Mutating a minibinder against a bacterial four helix bundle protein

The target is a bacterial four helix bundle protein: MDYATDFNEKYRQRTKLFAVSVIRFYSAFCKHDDETRILGKQLLRSGTSVAANFRAVTRGRSNAEKFSKLCIVVEETDESLFWLELLEEALLIETKHIESIKREAEELLKIFSITRKKWRQQ

The starting binder has 65 residues: MIREPFDDLTPEERRERRRRLLEILRDAFEAAAWAYKNSDGENQRALEHLLEKLREAIEELERAQ

A model of the two together, with the target as the first chain:
């Protein structure tokens, strides 16, 4: 059993589901005024970029390429969390609607930050 | 369908919400700009990207008024 293959498949799927949740969150909450639309578009870009770049990690041709893409995954996950925090802190969207997707962003950020640290040390 | 309680805001409350959001975005821009000046390589490129996105959001929000 190849643990690296299990990790790649798990997080390819999980980041794809995160992107879907961002798309659905945008559709449900971010199209009703200019403030939510403007911030929501930024979240939509960064959240879908997480999934696209993690897919690139799994398809990388060298350890250097994989690491470079993982750094982007970390950055885009952190940016997604930032936009979610702004939407909540500016009182644009109530905590009860944002808590679940924000928690997922936080968890993914921790996972990918740890992975980046491990890969940098290898 | 999920209701948005903030849709009940008065015109004055909407203006104040927009002012507060712009202040938050401008403060974030200033913080990111400071961090950019005090960073290198990889972090500097990430901060440059964030600064660009903050600038876009601020400009778009100002034009929407």
């Amino acid at each position: 059993m190849d643990y690296a293959t299990d990790f790649n498949e798990k997080y390819r799927q999980r980041t794809k589901l995160f992107a879907v949740s961002v798309i659905r969150f945008y559709s449900a909450f971010c199209k009703h005024d200019d403030e939510t639309r403007i911030l929501g578009k930024q979240l939509l870009r960064s959240g879908t970029s997480v999934a696209a770049n993690f897919r690139a990690v799994t398809r990388g041709r060298s350890n250097a390429e994989k690491f470079s893409k993982l750094c982007i995954v970390v950055e885009e996950t952190d940016e997604s969390l930032f936009w979610l925090e702004l939407l909540e802190e500016a009182l644009l969207i109530e905590t009860k609607h944002i808590e679940s997707i924000k928690r997922e962003a936080e968890e993914l950020l921790k996972i990918f930050s740890i992975t980046r640290k491990k890969w940098r040390q290898q | 369908m999920i209701r948005e309680p903030f849709d009940d805001l008065t015109p004055e409350e909407r203006r104040e919400r927009r002012r507060r959001l712009l202040e938050i975005l401008r403060d974030a821009f200033e913080a990111a700009a400071w961090a950019y000046k005090n960073s290198d390589g990889e972090n500097q490129r990430a901060l440059e990207h964030l600064l660009e996105k903050l600038r876009e959001a601020i400009e778009e929000l100002e034009r929407a008024q």

The binder lays two helices and an N-terminal loop across a site with a hydrophobic centre, formed by target Ile38, Leu39, Phe82, Trp83, Leu86 and Ala90. At one end lie the target's acidic Asp33, Asp34 and Glu35 and its loop from Leu91 to Glu94. Target Lys41, Gln42, Arg45, Glu75, Glu79 and Arg120 add a polar border. All structures and binding effects described here are computed, not measured. Each mutant is built on and compared with the baseline, the best design so far.

The first mutant is Arg14Phe, in the first helix, where the arginine only grazes target Asp33. The mutation is predicted to be deleterious and is dropped. The phenylalanine rests against Asp33, but a nonpolar ring is probably a poorer neighbour for a carboxylate than a positive side chain is.

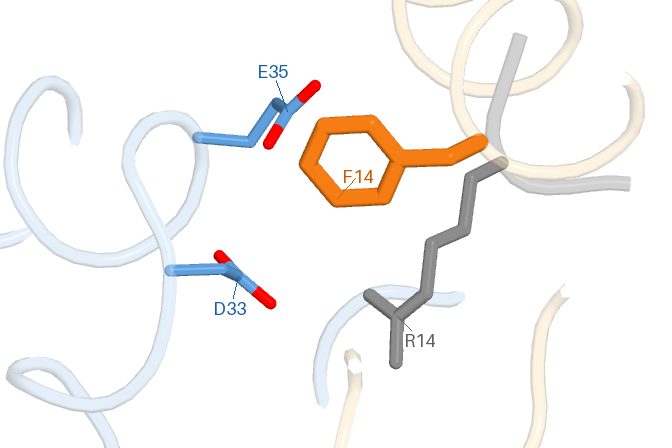
Arg14Phe, with the old side chain in gray, the new one in orange, and target Asp33 and Glu35 in blue. These views use one predicted model apiece and draw its polar contacts as dashes; the text goes by what most predictions agree on, which may be fewer bonds.

Ala46Lys/Leu61Phe alters the second helix, where Ala46 touches target Glu75 and Leu61 lies against target Glu35 and Ile38. This mutant is predicted to bind far more weakly, so the starting design stays. Neither new side chain can be placed reliably. Both are larger and might crowd the interface, but there are no contacts to show the cause.

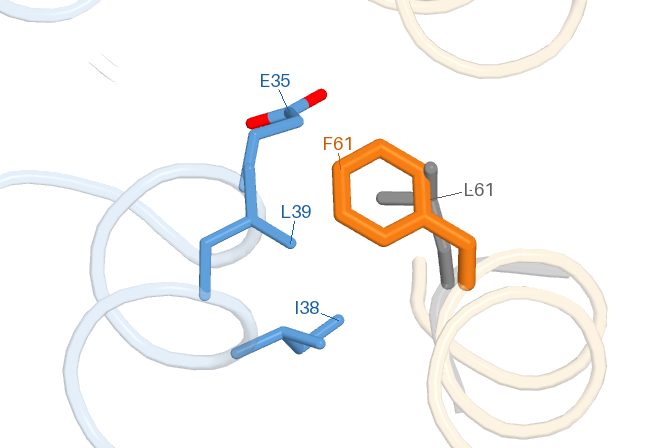
Leu61Phe beside target Glu35, Ile38 and Leu39.

Glu42Pro/Ala64Gly replaces a glutamate that forms a salt bridge with target Arg120 and an alanine that touches target Asp34. The pair is predicted to be deleterious and is set aside. The modelled pose is uncertain, though loss of the charge pair or a less stable helix, a common effect of proline and glycine, could be responsible.

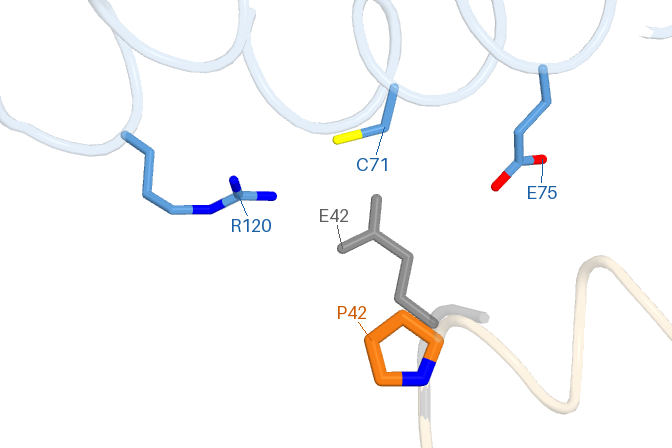
Glu42Pro with target Cys71, Glu75 and Arg120.

Leu54Ile reshapes a side chain in the middle of the second helix that contacts target Phe82 and Trp83. It is predicted to be beneficial and enters the baseline. Ile54 keeps Phe82 and gives up Trp83, which binder Ala57 now reaches. Branching closer to the backbone may let the helix settle more snugly against the two rings.

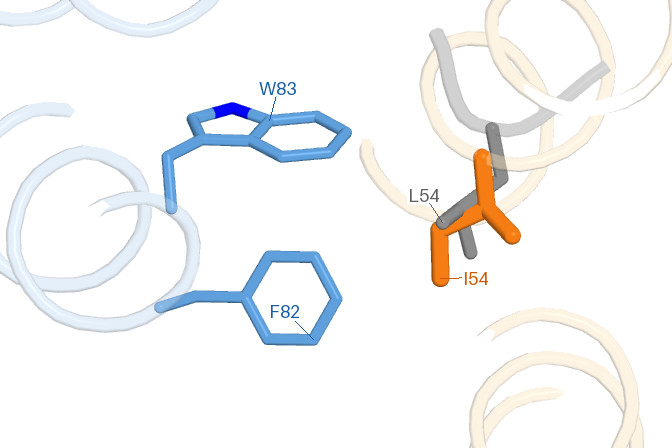
Leu54Ile next to target Phe82 and Trp83.

Arg18Tyr/Ile54Tyr exchanges that isoleucine on target Phe82, along with a first-helix arginine that pairs with target Asp34 and Glu35. Weaker binding is predicted, and the baseline stands. Tyr18 touches Glu35 without the salt bridges, while Tyr54 reaches target Phe82 and Trp83 and binder Leu50 loses Phe82. The lost charge, the added bulk or both may be to blame.

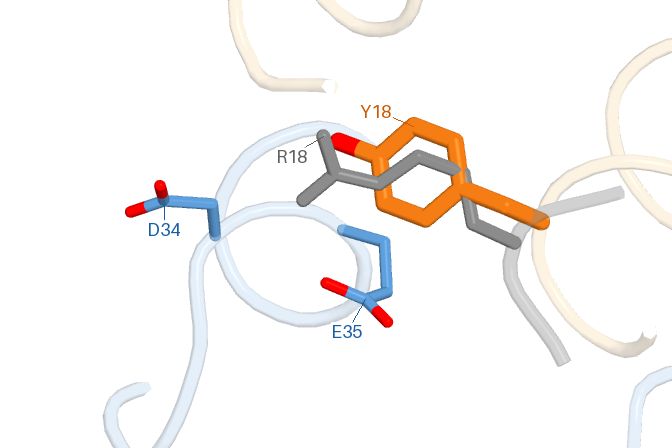
Arg18Tyr near target Asp34 and Glu35.

In Arg3Tyr/Leu61Ile, the loop arginine has no lasting partner, and the leucine sits against target Glu35 and Ile38. The mutant is predicted to bind more tightly, and both mutations are kept. Tyr3 nestles among target Phe29, His32 and His97 and hydrogen bonds to the side chain and backbone of target Glu94. Binder Arg17 gains a hydrogen bond to the backbone of target Leu91, while Ile61 keeps the leucine's partners. Anchoring of the loop is a plausible reason, though neither mutation is tested alone.

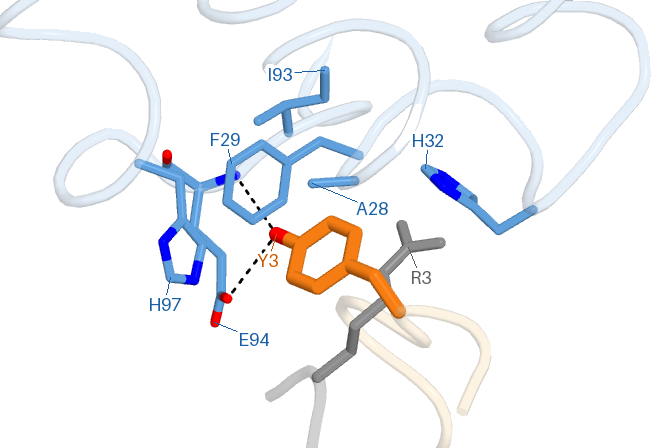
Arg3Tyr, with the old binder overlaid on the new pose, among target Phe29, His32, Glu94 and His97.

Ile24Val/Glu42Asp shortens two side chains, one in the first helix against target Glu89 and Ala90, the other paired with target Arg120. The change is predicted to be deleterious and is discarded. Val24 keeps its neighbours and adds target Leu86, but Asp42 loses the salt bridge, the binder shifts, and its Tyr3 leaves target Phe29 and His32. Aspartate may simply be too short to reach Arg120.

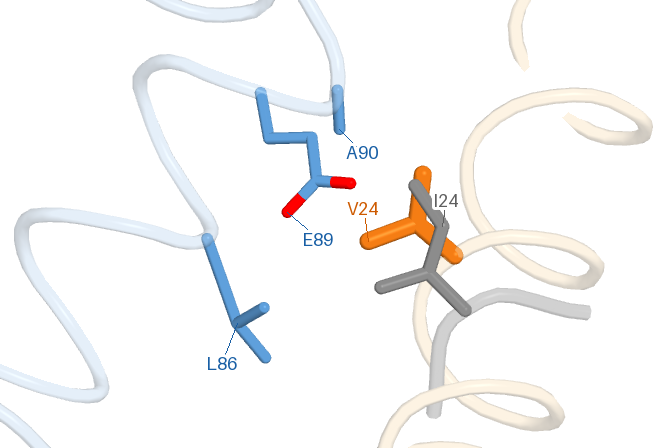
Ile24Val with target Leu86, Glu89 and Ala90.

Ile61Phe puts a ring where the isoleucine meets target Glu35 and Ile38. Binding is predicted to be much weaker, so Ile61 stays. Phe61 adds target Leu39, yet binder Tyr3 loses a hydrogen bond to target Glu94, and binder Arg17 loses its bond to target Leu91. The ring probably needs enough room to disturb distant contacts, which would also fit the earlier mutant containing Phe61.

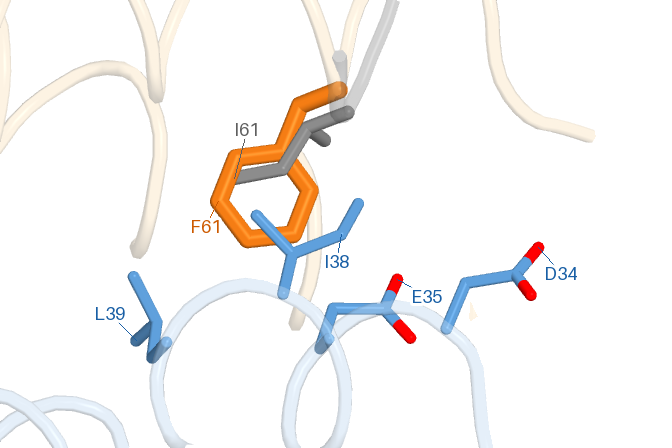
Ile61Phe among target Asp34, Glu35, Ile38 and Leu39.

Arg20Tyr/Ile24Leu changes adjacent turns of the first helix, where Arg20 makes no persistent contact and Ile24 touches target Glu89 and Ala90. The pair is predicted to be beneficial and is carried forward. Tyr20 lies against both of those residues and hydrogen bonds to Glu89, while Leu24 also reaches target Leu86. Together they seem to cover this target helix more fully. Touching Leu86 is no guarantee in itself, since Val24 does so too.

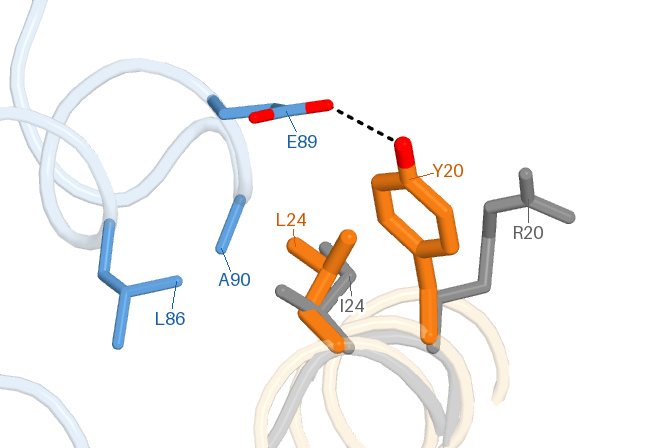
Arg20Tyr/Ile24Leu alongside target Leu86, Glu89 and Ala90.

Next comes Pro5Tyr/Arg17Ile. The loop proline touches target His32 and Glu94, while the first-helix arginine pairs with target Asp33, lies along target Ala90 to Leu92 and bonds to the Leu91 backbone. The mutant is predicted to bind far more weakly and is rejected. Tyr5 finds no stable partner, and Ile17 only brushes Ala90 and Leu92. Isoleucine cannot replace the arginine's polar bonds, and removing proline may also loosen the loop.

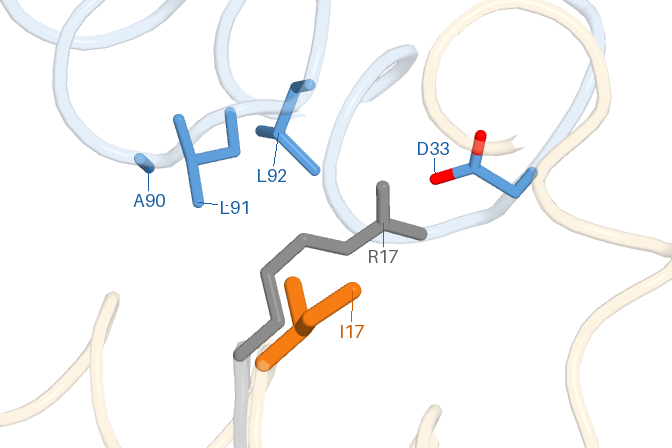
Arg17Ile with target Asp33, Ala90, Leu91 and Leu92.

Lys53Asn/Ala57Val concerns the second helix, where the lysine sits near target Arg45, also positive, and the alanine touches target Trp83. Tighter binding is predicted, making this the new baseline. Asn53 contacts target Gln42 and hydrogen bonds to target Glu79, and Val57 spans target Ile38, Gln42 and Trp83. Relief of repulsion and fuller packing may together outweigh the hydrogen bonds that binder His49 loses to Arg45 and Glu79.

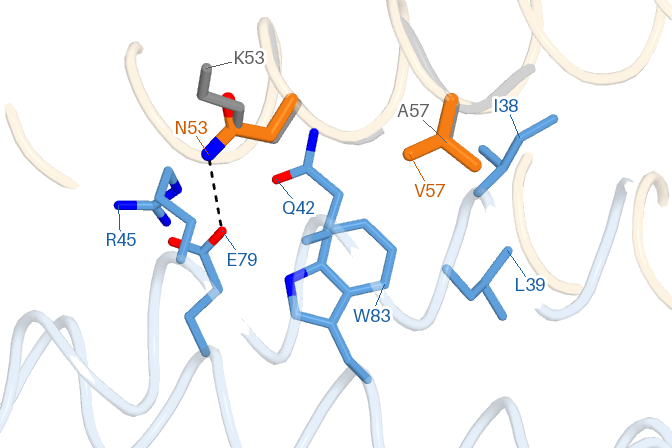
Lys53Asn/Ala57Val facing target Ile38, Gln42, Arg45, Glu79 and Trp83.

Arg17Gln/Glu60Phe replaces the arginine linking target Asp33, Leu91 and Leu92, and a second-helix glutamate resting on target Ile38. The combination is predicted to be strongly deleterious, and neither mutation is kept. Gln17 retains the backbone hydrogen bond but not the salt bridge. Phe60 touches target Asp34 and Ile38, which binder Ala64 and Ile61 respectively lose. The charge at 17 probably matters, although the ring may also displace its neighbours.

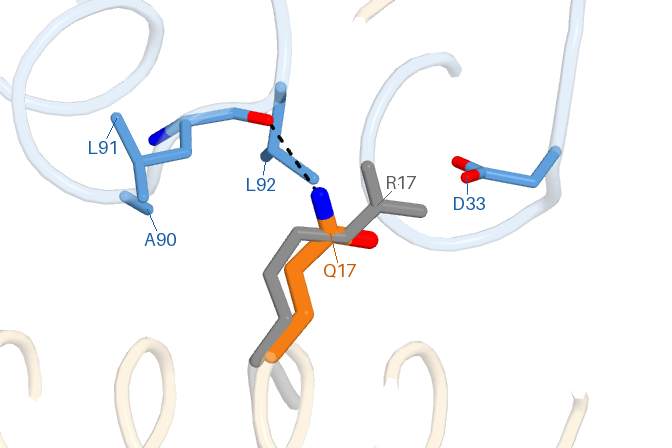
Arg17Gln near target Asp33, Ala90, Leu91 and Leu92.

Val57Ile adds one carbon to the side chain lying among target Ile38, Gln42 and Trp83. This mutant is predicted to bind much more weakly, so valine remains. Ile57 has the same partners, but binder Leu50 parts from target Glu79 and binder Asn53 from Gln42. Valine apparently fills the space already, and anything larger may prop the helix away.

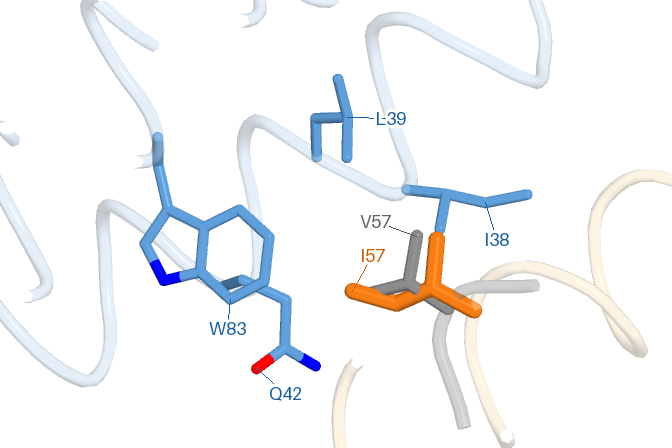
Val57Ile amid target Ile38, Leu39, Gln42 and Trp83.

Glu4Ile changes a loop residue that only skims target His32. The mutation is predicted to be beneficial and joins the baseline. Ile4 itself makes no lasting contact, but the loop rearranges: binder Tyr3 leaves target Phe29 and His32 for target Leu91 and Leu92, and binder Met1 also reaches Leu91. The effect looks indirect, perhaps arising from this new packing or from removing a negative charge near an acidic surface.

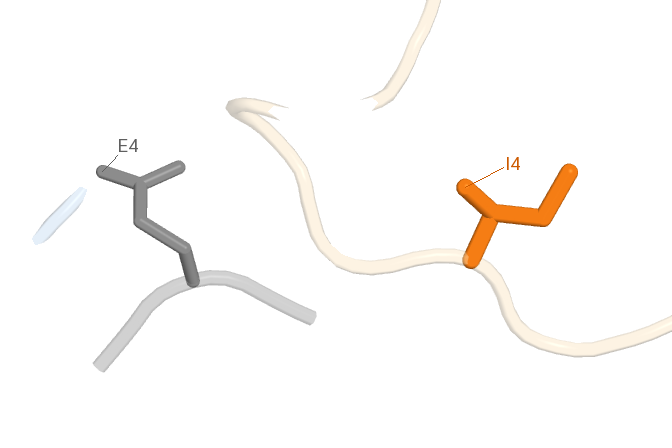
Glu4Ile, with the old binder overlaid on the new pose and no target residue near enough to draw.

Arg18Lys/Leu21Phe swaps an arginine paired with target Glu35 and a first-helix leucine touching target Glu35, Leu39 and Ala90. Far weaker binding is predicted, and the baseline holds. Lys18 still touches Glu35 but forms no salt bridge, and Phe21 adds target Leu92. On the other helix, Leu50 loses target Glu79 and Glu60 its bridge to target Lys41. Poorer charge pairing, a ring that tilts the binder, or both could account for this.

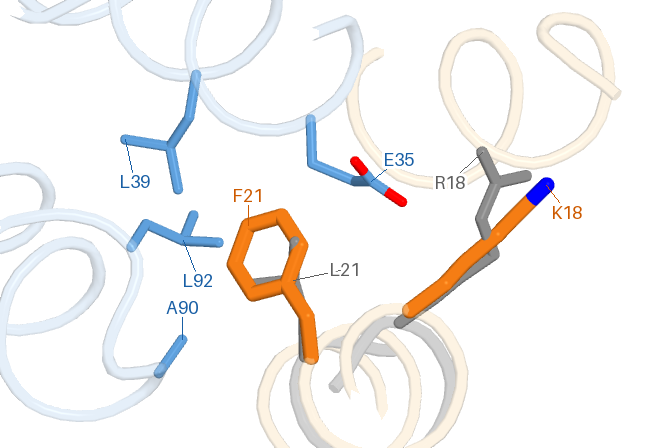
Arg18Lys/Leu21Phe with target Glu35, Leu39, Ala90 and Leu92.

Glu48Ala/Arg63Ala trims two second-helix residues that have no regular contact with the target. The pair is predicted to be neutral and is not adopted. The alanines do not engage the target either, which likely explains the result. Binder Glu60 loses its bridge to target Lys41 here too, suggesting that this bond contributes little.

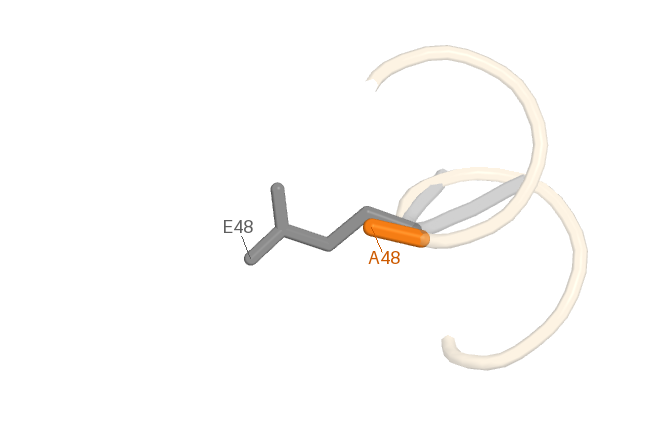
Glu48Ala, with no target residue close enough to show.

The best design overall is Arg3Tyr/Glu4Ile/Arg20Tyr/Ile24Leu/Lys53Asn/Leu54Ile/Ala57Val/Leu61Ile. It is predicted to bind far more tightly than the start, and its interface is modelled with confidence.

Its sequence is: MIYIPFDDLTPEERRERRRYLLELLRDAFEAAAWAYKNSDGENQRALEHLLENIREVIEEIERAQ

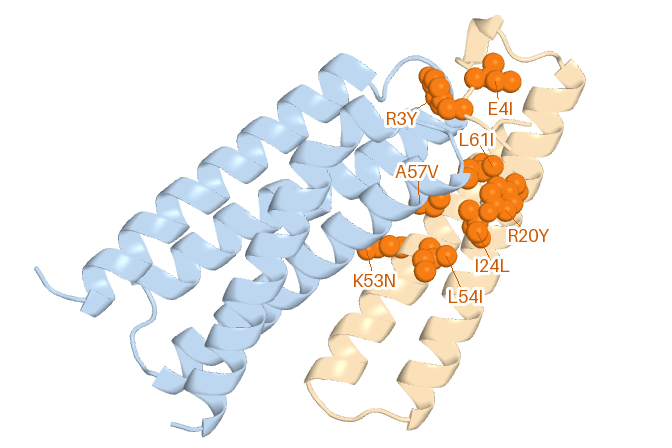
The whole final complex, with the target in pale blue, the binder in pale orange and the mutated side chains as orange spheres.

For this target, the predictions favor closely fitted aliphatic side chains over the hydrophobic centre: binder Leu21 and Leu24 across target Leu39, Leu86 and Ala90, and binder Ile54, Val57 and Ile61 across target Phe82, Trp83 and Ile38. They argue most directly against isoleucine at 57 and phenylalanine at 61. Rings at binder positions 21, 54 and 60 also look unfavorable, though each appears only beside another mutation.

Around the border, they favor keeping binder Arg17 and Arg18 against target Asp33 and Glu35, arginine over phenylalanine at 14, and a full-length glutamate at 42 for target Arg120. Near target Arg45, a neutral hydrogen-bonding residue at binder position 53 seems preferable to lysine. Tyrosines suit the edge, at binder positions 3 and 20 along target Glu89 to Glu94, and isoleucine is preferred to glutamate at 4. Many of these preferences rest on paired mutations, but the broad advice is to preserve the salt bridges at 17, 18 and 42, add contacts at the rim and avoid overfilling the centre.